The binder covers a target surface made of one helix and a neighboring loop and strand, where aromatic and aliphatic side chains lie among glutamates. The target is the HicB-like antitoxin of toxin-antitoxin system domain-containing protein from Enterocloster bolteae.

Target sequence: MTFTYPAVFTPHKNDKGYHVTFPDLQCCEADGPDLEDAVEHAREAAYNWLYLEIEEKTFEFPPQTHMEDIRLEEGEFLKHIMVTVKLLPDND

The starting design is a 64-residue minibinder that meets this surface mainly with helices 1 and 3.

Starting sequence: SEEKVREVRRLLYRMANARSDDEFERLAREAFRLMAEIAREDEEAYSELARLAIRVIELYFARR

Co-folded model of the target and the binder:
Amino acid sequence: MTFTYPAVFTPHKNDKGYHVTFPDLQCCEADGPDLEDAVEHAREAAYNWLYLEIEEKTFEFPPQTHMEDIRLEEGEFLKHIMVTVKLLPDND
Amino acid sequence: SEEKVREVRRLLYRMANARSDDEFERLAREAFRLMAEIAREDEEAYSELARLAIRVIELYFARR
């Protein structure tokens, strides 16, 4: 299954990298030394977050926040991050 | 506190995303130090974090 969540990209202060946070995925963060790596690292971080959270008994996929509802600081921007997660239960 | 629990969760997710065993171990040491403080304050929160930590460790080493 493929899931899409908005991610906030915050430029590093002292280099051309970015820090990435997900408004809908609590405590999911990524960091990259440039945009390409930050996007890749964000995709991996979101995948691992979902993988770890899916095993919780009460897990529900977070709703996707609309981009217009996300407040950005100066220099920040949004990208949709798409991840594909297998939803097959163990030993089906 | 909620802030401390949130910080531990961030550290645990960073452990899952670690790009070297050295990074993984540094994050684990910090996370477990904070978890010891939480264990004295909130046993339920500690138990939830400990279960997450086990899953993170399993994930990290399964993918190496």

All structures and binding outcomes here are computational estimates, and none has been measured. Each round makes substitutions in the parent, the best design so far.

## Round 1: positions 19 and 63

What happens to binding in the p.Arg19Lys/p.Arg63Glu variant?

Prediction: It likely stays put.

In a binder loop, Lys19 keeps arginine's salt bridge to target Glu44 and its packing against target His41, but loses the hydrogen bond to that histidine. On helix 3, Arg63 packs against and hydrogen-bonds to target Tyr47, whereas Glu63 only grazes target Asn48. The lost contacts seem dispensable. The parent is unchanged.

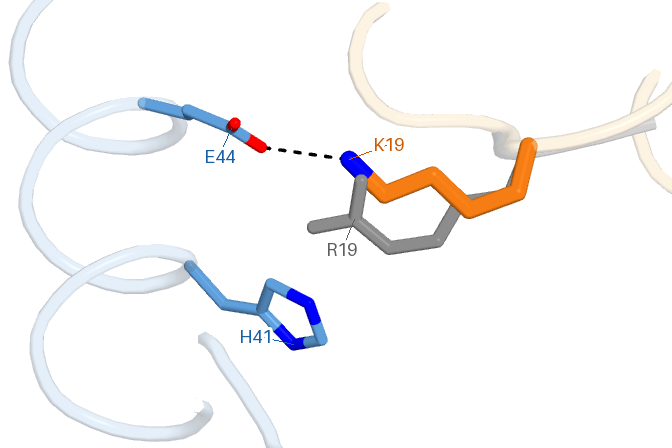
The p.Arg19Lys site with target His41 and Glu44, showing the old side chain in gray, the new in orange and target residues in blue. Only one of the repeated predictions is pictured each time, with dashes for its possible hydrogen bonds; a bond that most other predictions lack is treated as absent in the text.

## Round 2: position 52

Is p.Leu52Met likely to strengthen binding?

Prediction: No, it probably weakens it.

Binder Leu52, on helix 3, rests against the target's own Leu52. Methionine hardly reaches that partner, although binder Ala16 gains contact with target Asn48. Branched leucine may fill this spot better than a flexible chain, and it stays.

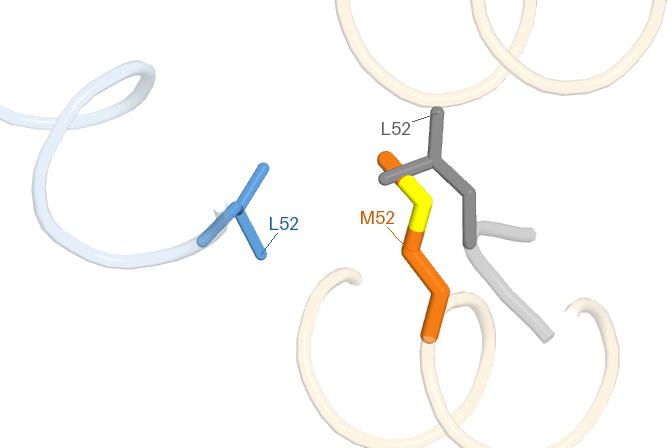
The p.Leu52Met site with target Leu52.

## Round 3: positions 6 and 17

Does p.Arg6Leu/p.Asn17Ser improve binding, or is it a liability?

Prediction: Neither; it is likely neutral.

Both positions lie on helix 1. Arg6 only brushes target Cys27, while Leu6 packs against target Gln26 and Cys27. Ser17 shifts its packing from target Ala45 to Glu44 but keeps asparagine's hydrogen bond to target Asn48, suggesting that a small polar residue can serve here. Neither substitution is kept.

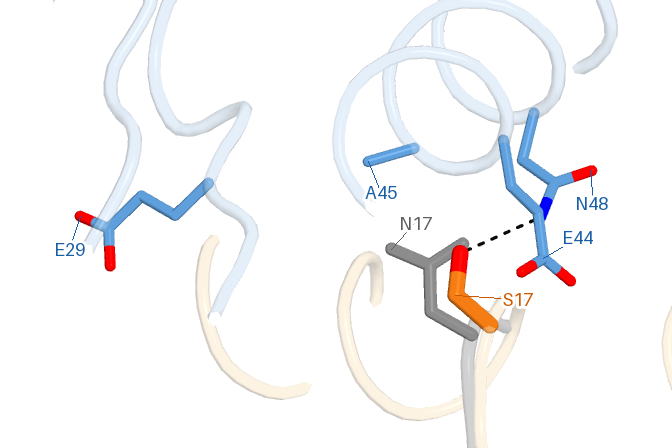
The p.Asn17Ser site with target Glu29, Glu44, Ala45 and Asn48.

## Round 4: position 55

Is the p.Arg55Gly variant worse at binding the target than the parent?

Prediction: No, it is expected to be about equivalent.

Arg55, on helix 3, lies against target Glu55 and forms a salt bridge with target Glu56; glycine merely skims target Leu52. Binder Arg51 picks up the bridge, which may compensate, while binder Arg19 loses its own to target Glu44. The parent stands.

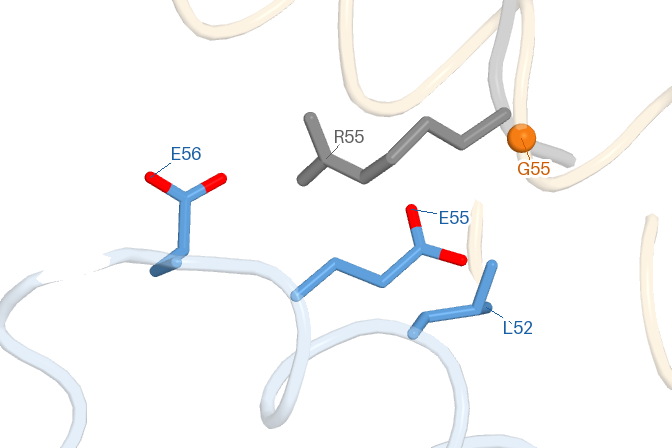
The p.Arg55Gly site with target Leu52, Glu55 and Glu56.

## Round 5: position 13

What happens to binding in the p.Tyr13Lys variant?

Prediction: It likely goes down sharply.

Tyr13, on helix 1, nestles against target Cys27, Trp49 and Leu52 and hydrogen-bonds to target Glu53. The lysine variant cannot be placed reliably, so its contacts are unknown. A slender, charged chain probably replaces a ring poorly on this largely nonpolar patch. Tyrosine stays.

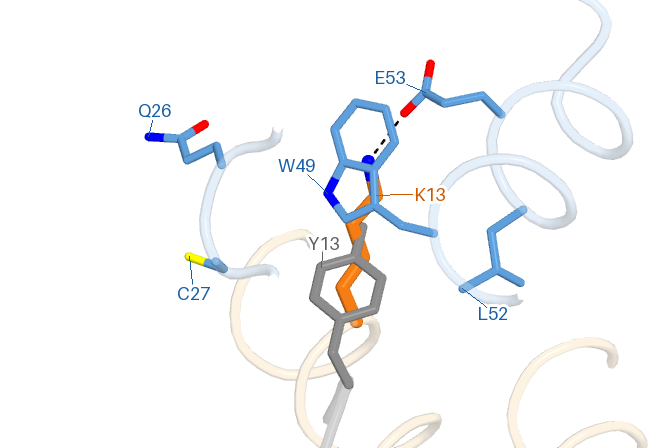
The p.Tyr13Lys site with target Cys27, Trp49, Leu52 and Glu53.

## Round 6: position 13

Is p.Tyr13Ile likely to strengthen binding?

Prediction: No, it probably weakens it greatly.

Again, no trustworthy bound arrangement emerges. Hydrophobicity alone appears insufficient: isoleucine branches near the backbone and may lack the reach and flat face to span target Cys27, Trp49 and Leu52. The substitution is dropped.

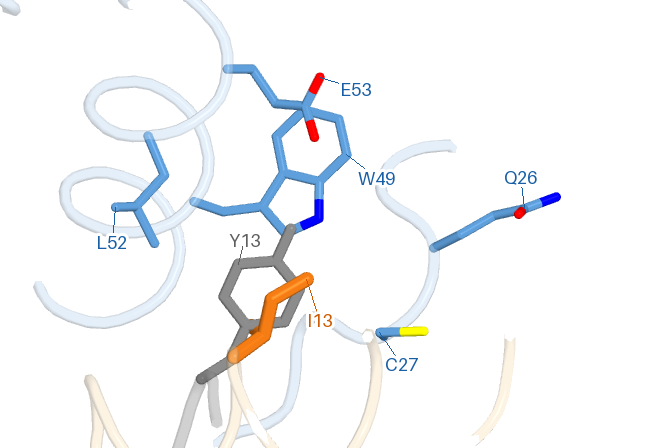
The p.Tyr13Ile site with target Cys27, Trp49, Leu52 and Glu53.

## Round 7: positions 13 and 59

Does p.Tyr13Phe/p.Leu59Phe improve binding, or is it a liability?

Prediction: It improves modelled binding.

Phe13 keeps the ring contacts with target Cys27, Trp49 and Leu52, and packs against target Glu53 in place of the hydrogen bond. On helix 3, Phe59 meets target Asn48, Tyr51 and Leu52 as leucine does, perhaps covering them more fully. The gain cannot be assigned to either substitution alone. Both enter the new parent.

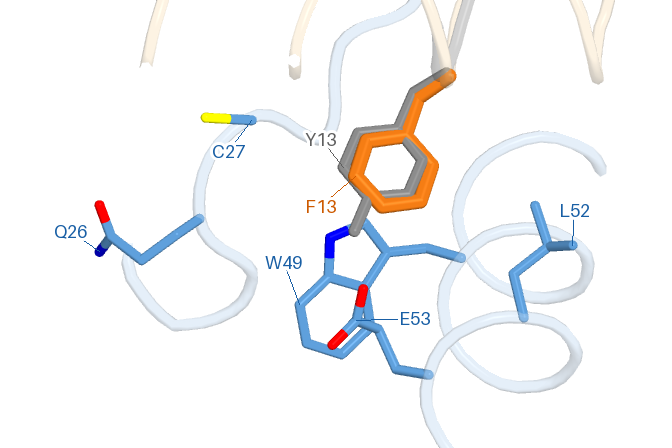
The p.Tyr13Phe site with target Cys27, Trp49, Leu52 and Glu53.

## Round 8: positions 13 and 63

Is the p.Phe13Val/p.Arg63Leu variant worse at binding than the parent?

Prediction: Yes, it is expected to be far worse.

In the parent, Phe13 contacts four target residues, while Arg63 only grazes target Tyr47 and Tyr51. The variant has no dependable placement. Losing the ring is the likelier cause, given the isoleucine result, although valine is not tested alone. Neither substitution is kept.

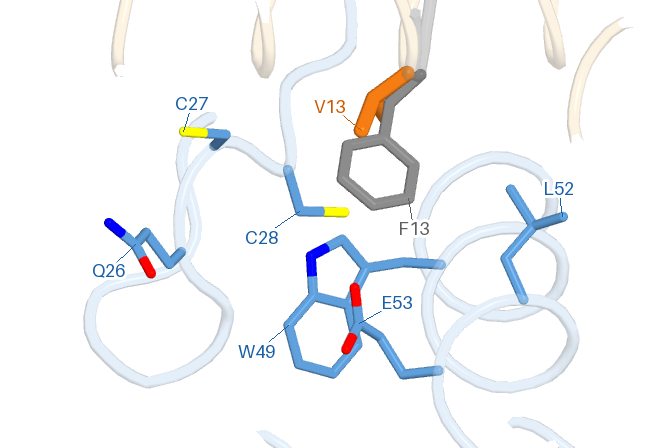
The p.Phe13Val site with target Cys27, Trp49, Leu52 and Glu53.

## Round 9: position 59

What happens to binding in the p.Phe59Val variant?

Prediction: It likely goes down.

Val59 still touches target Tyr51 but loses target Asn48 and Leu52. Binder Arg55 also loses a hydrogen bond to the backbone of target Leu52. Valine seems too short to cover this stretch of helix, and Phe59 remains.

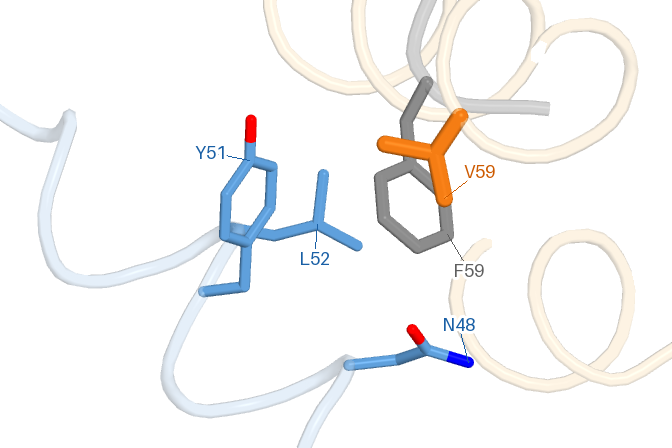
The p.Phe59Val site with target Asn48, Tyr51 and Leu52.

## Round 10: position 44

Is p.Glu44Ala likely to strengthen binding?

Prediction: No, it is probably neutral.

Binder position 44, on helix 3, makes no lasting target contact as either glutamate or alanine, which may be why removing its charge matters little. The parent is unchanged.

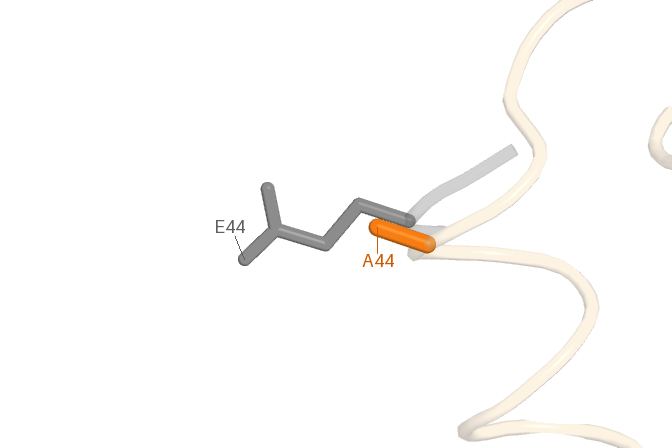
The p.Glu44Ala site, with no target residue close enough to draw.

## Round 11: position 2

Does p.Glu2Asn improve binding, or is it a liability?

Prediction: It improves computed binding.

Neither residue, near the start of helix 1, touches the target consistently, so the contacts do not explain the gain. Shedding negative charge might suit an acidic target surface, but doing so at binder position 44 brings no such benefit. Asn2 joins the parent.

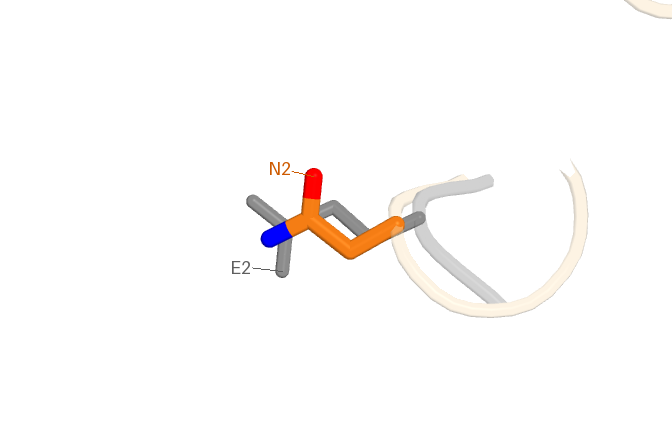
The p.Glu2Asn site, with no target residue near enough to show.

## Round 12: position 13

Is the p.Phe13Met variant worse at binding than the parent?

Prediction: Yes, it is likely worse.

Met13 holds on to target Trp49, Leu52 and Glu53, but both it and binder Arg6 lose their packing against target Cys27. Methionine's long, nonpolar chain seems to mimic the ring only in part. Phe13 stays.

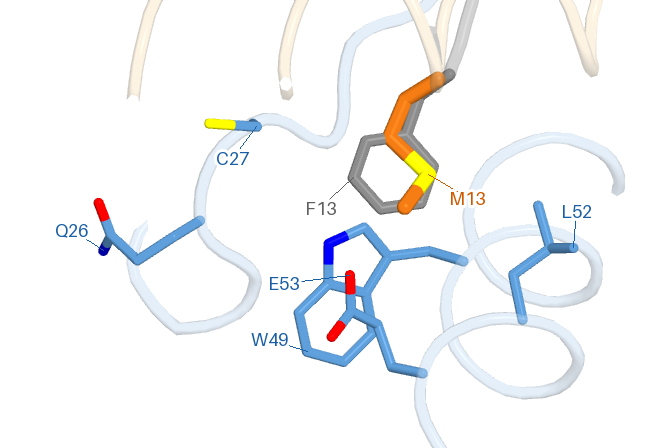
The p.Phe13Met site with target Cys27, Trp49, Leu52 and Glu53.

## Round 13: positions 6 and 17

What happens to binding in the p.Arg6Leu/p.Asn17Lys variant?

Prediction: It likely falls steeply.

Leu6 keeps contact with target Cys27 and adds Gln26. Lys17 gives up target Ala45 and Asn48 for a hydrogen bond to the backbone of target Glu29. Binder Arg9 gains one to the backbone of target Gln26, while binder Arg19 loses its hold on target His41. Since Leu6 also appears in neutral round 3, lysine is the likelier cause, perhaps being too long for this site. The parent stands.

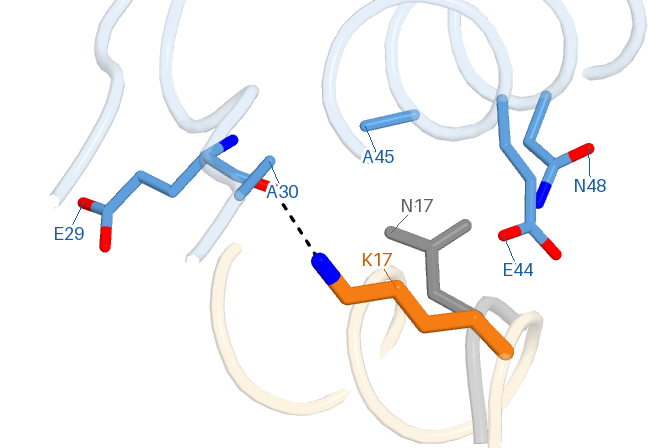
The p.Asn17Lys site with target Glu29, Glu44, Ala45 and Asn48.

## Round 14: positions 13 and 54

Is p.Phe13Tyr/p.Ile54Glu likely to strengthen binding?

Prediction: No, it probably weakens it.

Tyr13 keeps the ring's nonpolar partners and restores the hydrogen bond to target Glu53. Binder position 54, on helix 3, has no stable target contact before or after. Replacing isoleucine with a charged residue might disturb the binder's own packing, but this round cannot separate the two effects. Both substitutions are dropped.

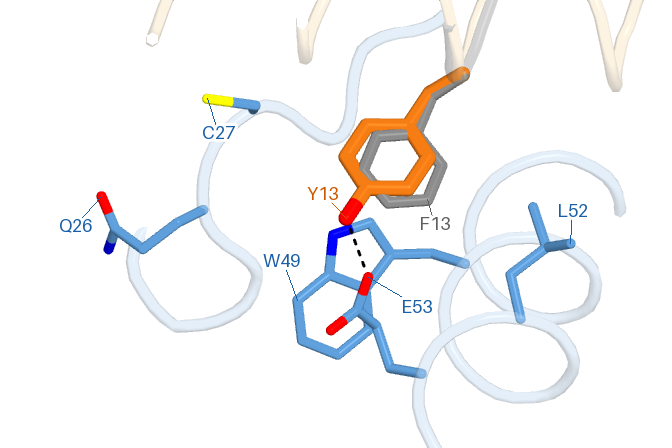
The p.Phe13Tyr site with target Cys27, Trp49, Leu52 and Glu53.

## Round 15: positions 17 and 51

Does p.Asn17Met/p.Arg51Lys improve binding, or is it a liability?

Prediction: It is likely a liability.

Met17 lies against target His41, Glu44 and Ala45 but lacks the hydrogen bond to target Asn48. On helix 3, Lys51 loses arginine's salt bridge to target Glu56. Binder Arg19 stops packing against target His41, while binder Arg9 gains a hydrogen bond to the backbone of target Gln26. Either substitution could be responsible, and neither is kept.

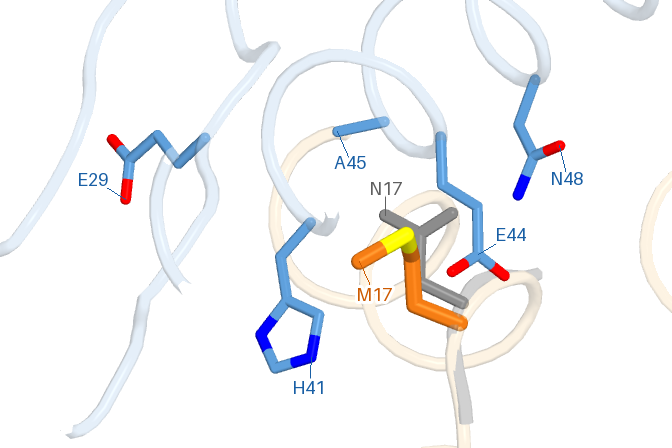
The p.Asn17Met site with target His41, Glu44, Ala45 and Asn48.

## Round 16: positions 13 and 58

Is the p.Phe13Tyr/p.Glu58Arg variant worse at binding than the parent?

Prediction: No, it is likely about equivalent.

Tyr13 again trades packing against target Glu53 for a hydrogen bond, and binder Arg55 gains a salt bridge to that glutamate. Neither residue at position 58, on helix 3, engages the target steadily. Tyrosine thus seems tolerable, pointing toward Glu54 as the problem in round 14, though Arg58 could be masking a cost. The parent is retained.

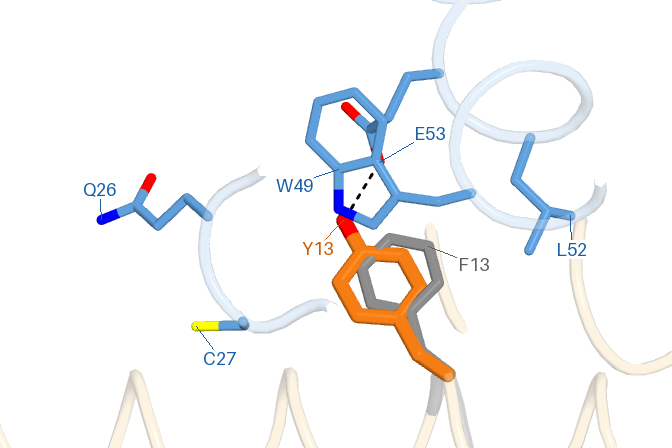
The p.Phe13Tyr site with target Cys27, Trp49, Leu52 and Glu53.

## What the predictions favor

The best design comes from round 11 and carries p.Glu2Asn/p.Tyr13Phe/p.Leu59Phe. It is predicted to bind far better than the start, with a confidently modelled interface.

Final sequence: SNEKVREVRRLLFRMANARSDDEFERLAREAFRLMAEIAREDEEAYSELARLAIRVIEFYFARR

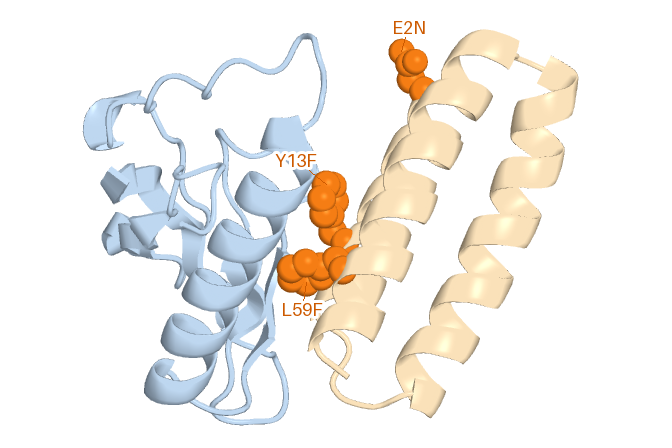
The final complex, with the target pale blue, the binder pale orange and the side chains that differ from the start as orange spheres.

The predictions favor an aromatic ring at binder position 13, against target Cys27, Trp49 and Leu52, and a large hydrophobic residue at 59, across target Asn48, Tyr51 and Leu52. They prefer leucine to methionine at binder position 52, and a small polar residue at 17 that hydrogen-bonds to target Asn48. Binder Asn2 helps for reasons the contacts leave open.

Around this center, binder Arg9, Arg10 and Arg19 pair with target Glu53, Glu29 and Glu44, respectively, and binder Arg51 and Arg55 with target Glu56, although not every bridge appears essential. The predictions argue against valine at binder position 59, probably against long side chains at 17, and most strongly against losing the ring at 13.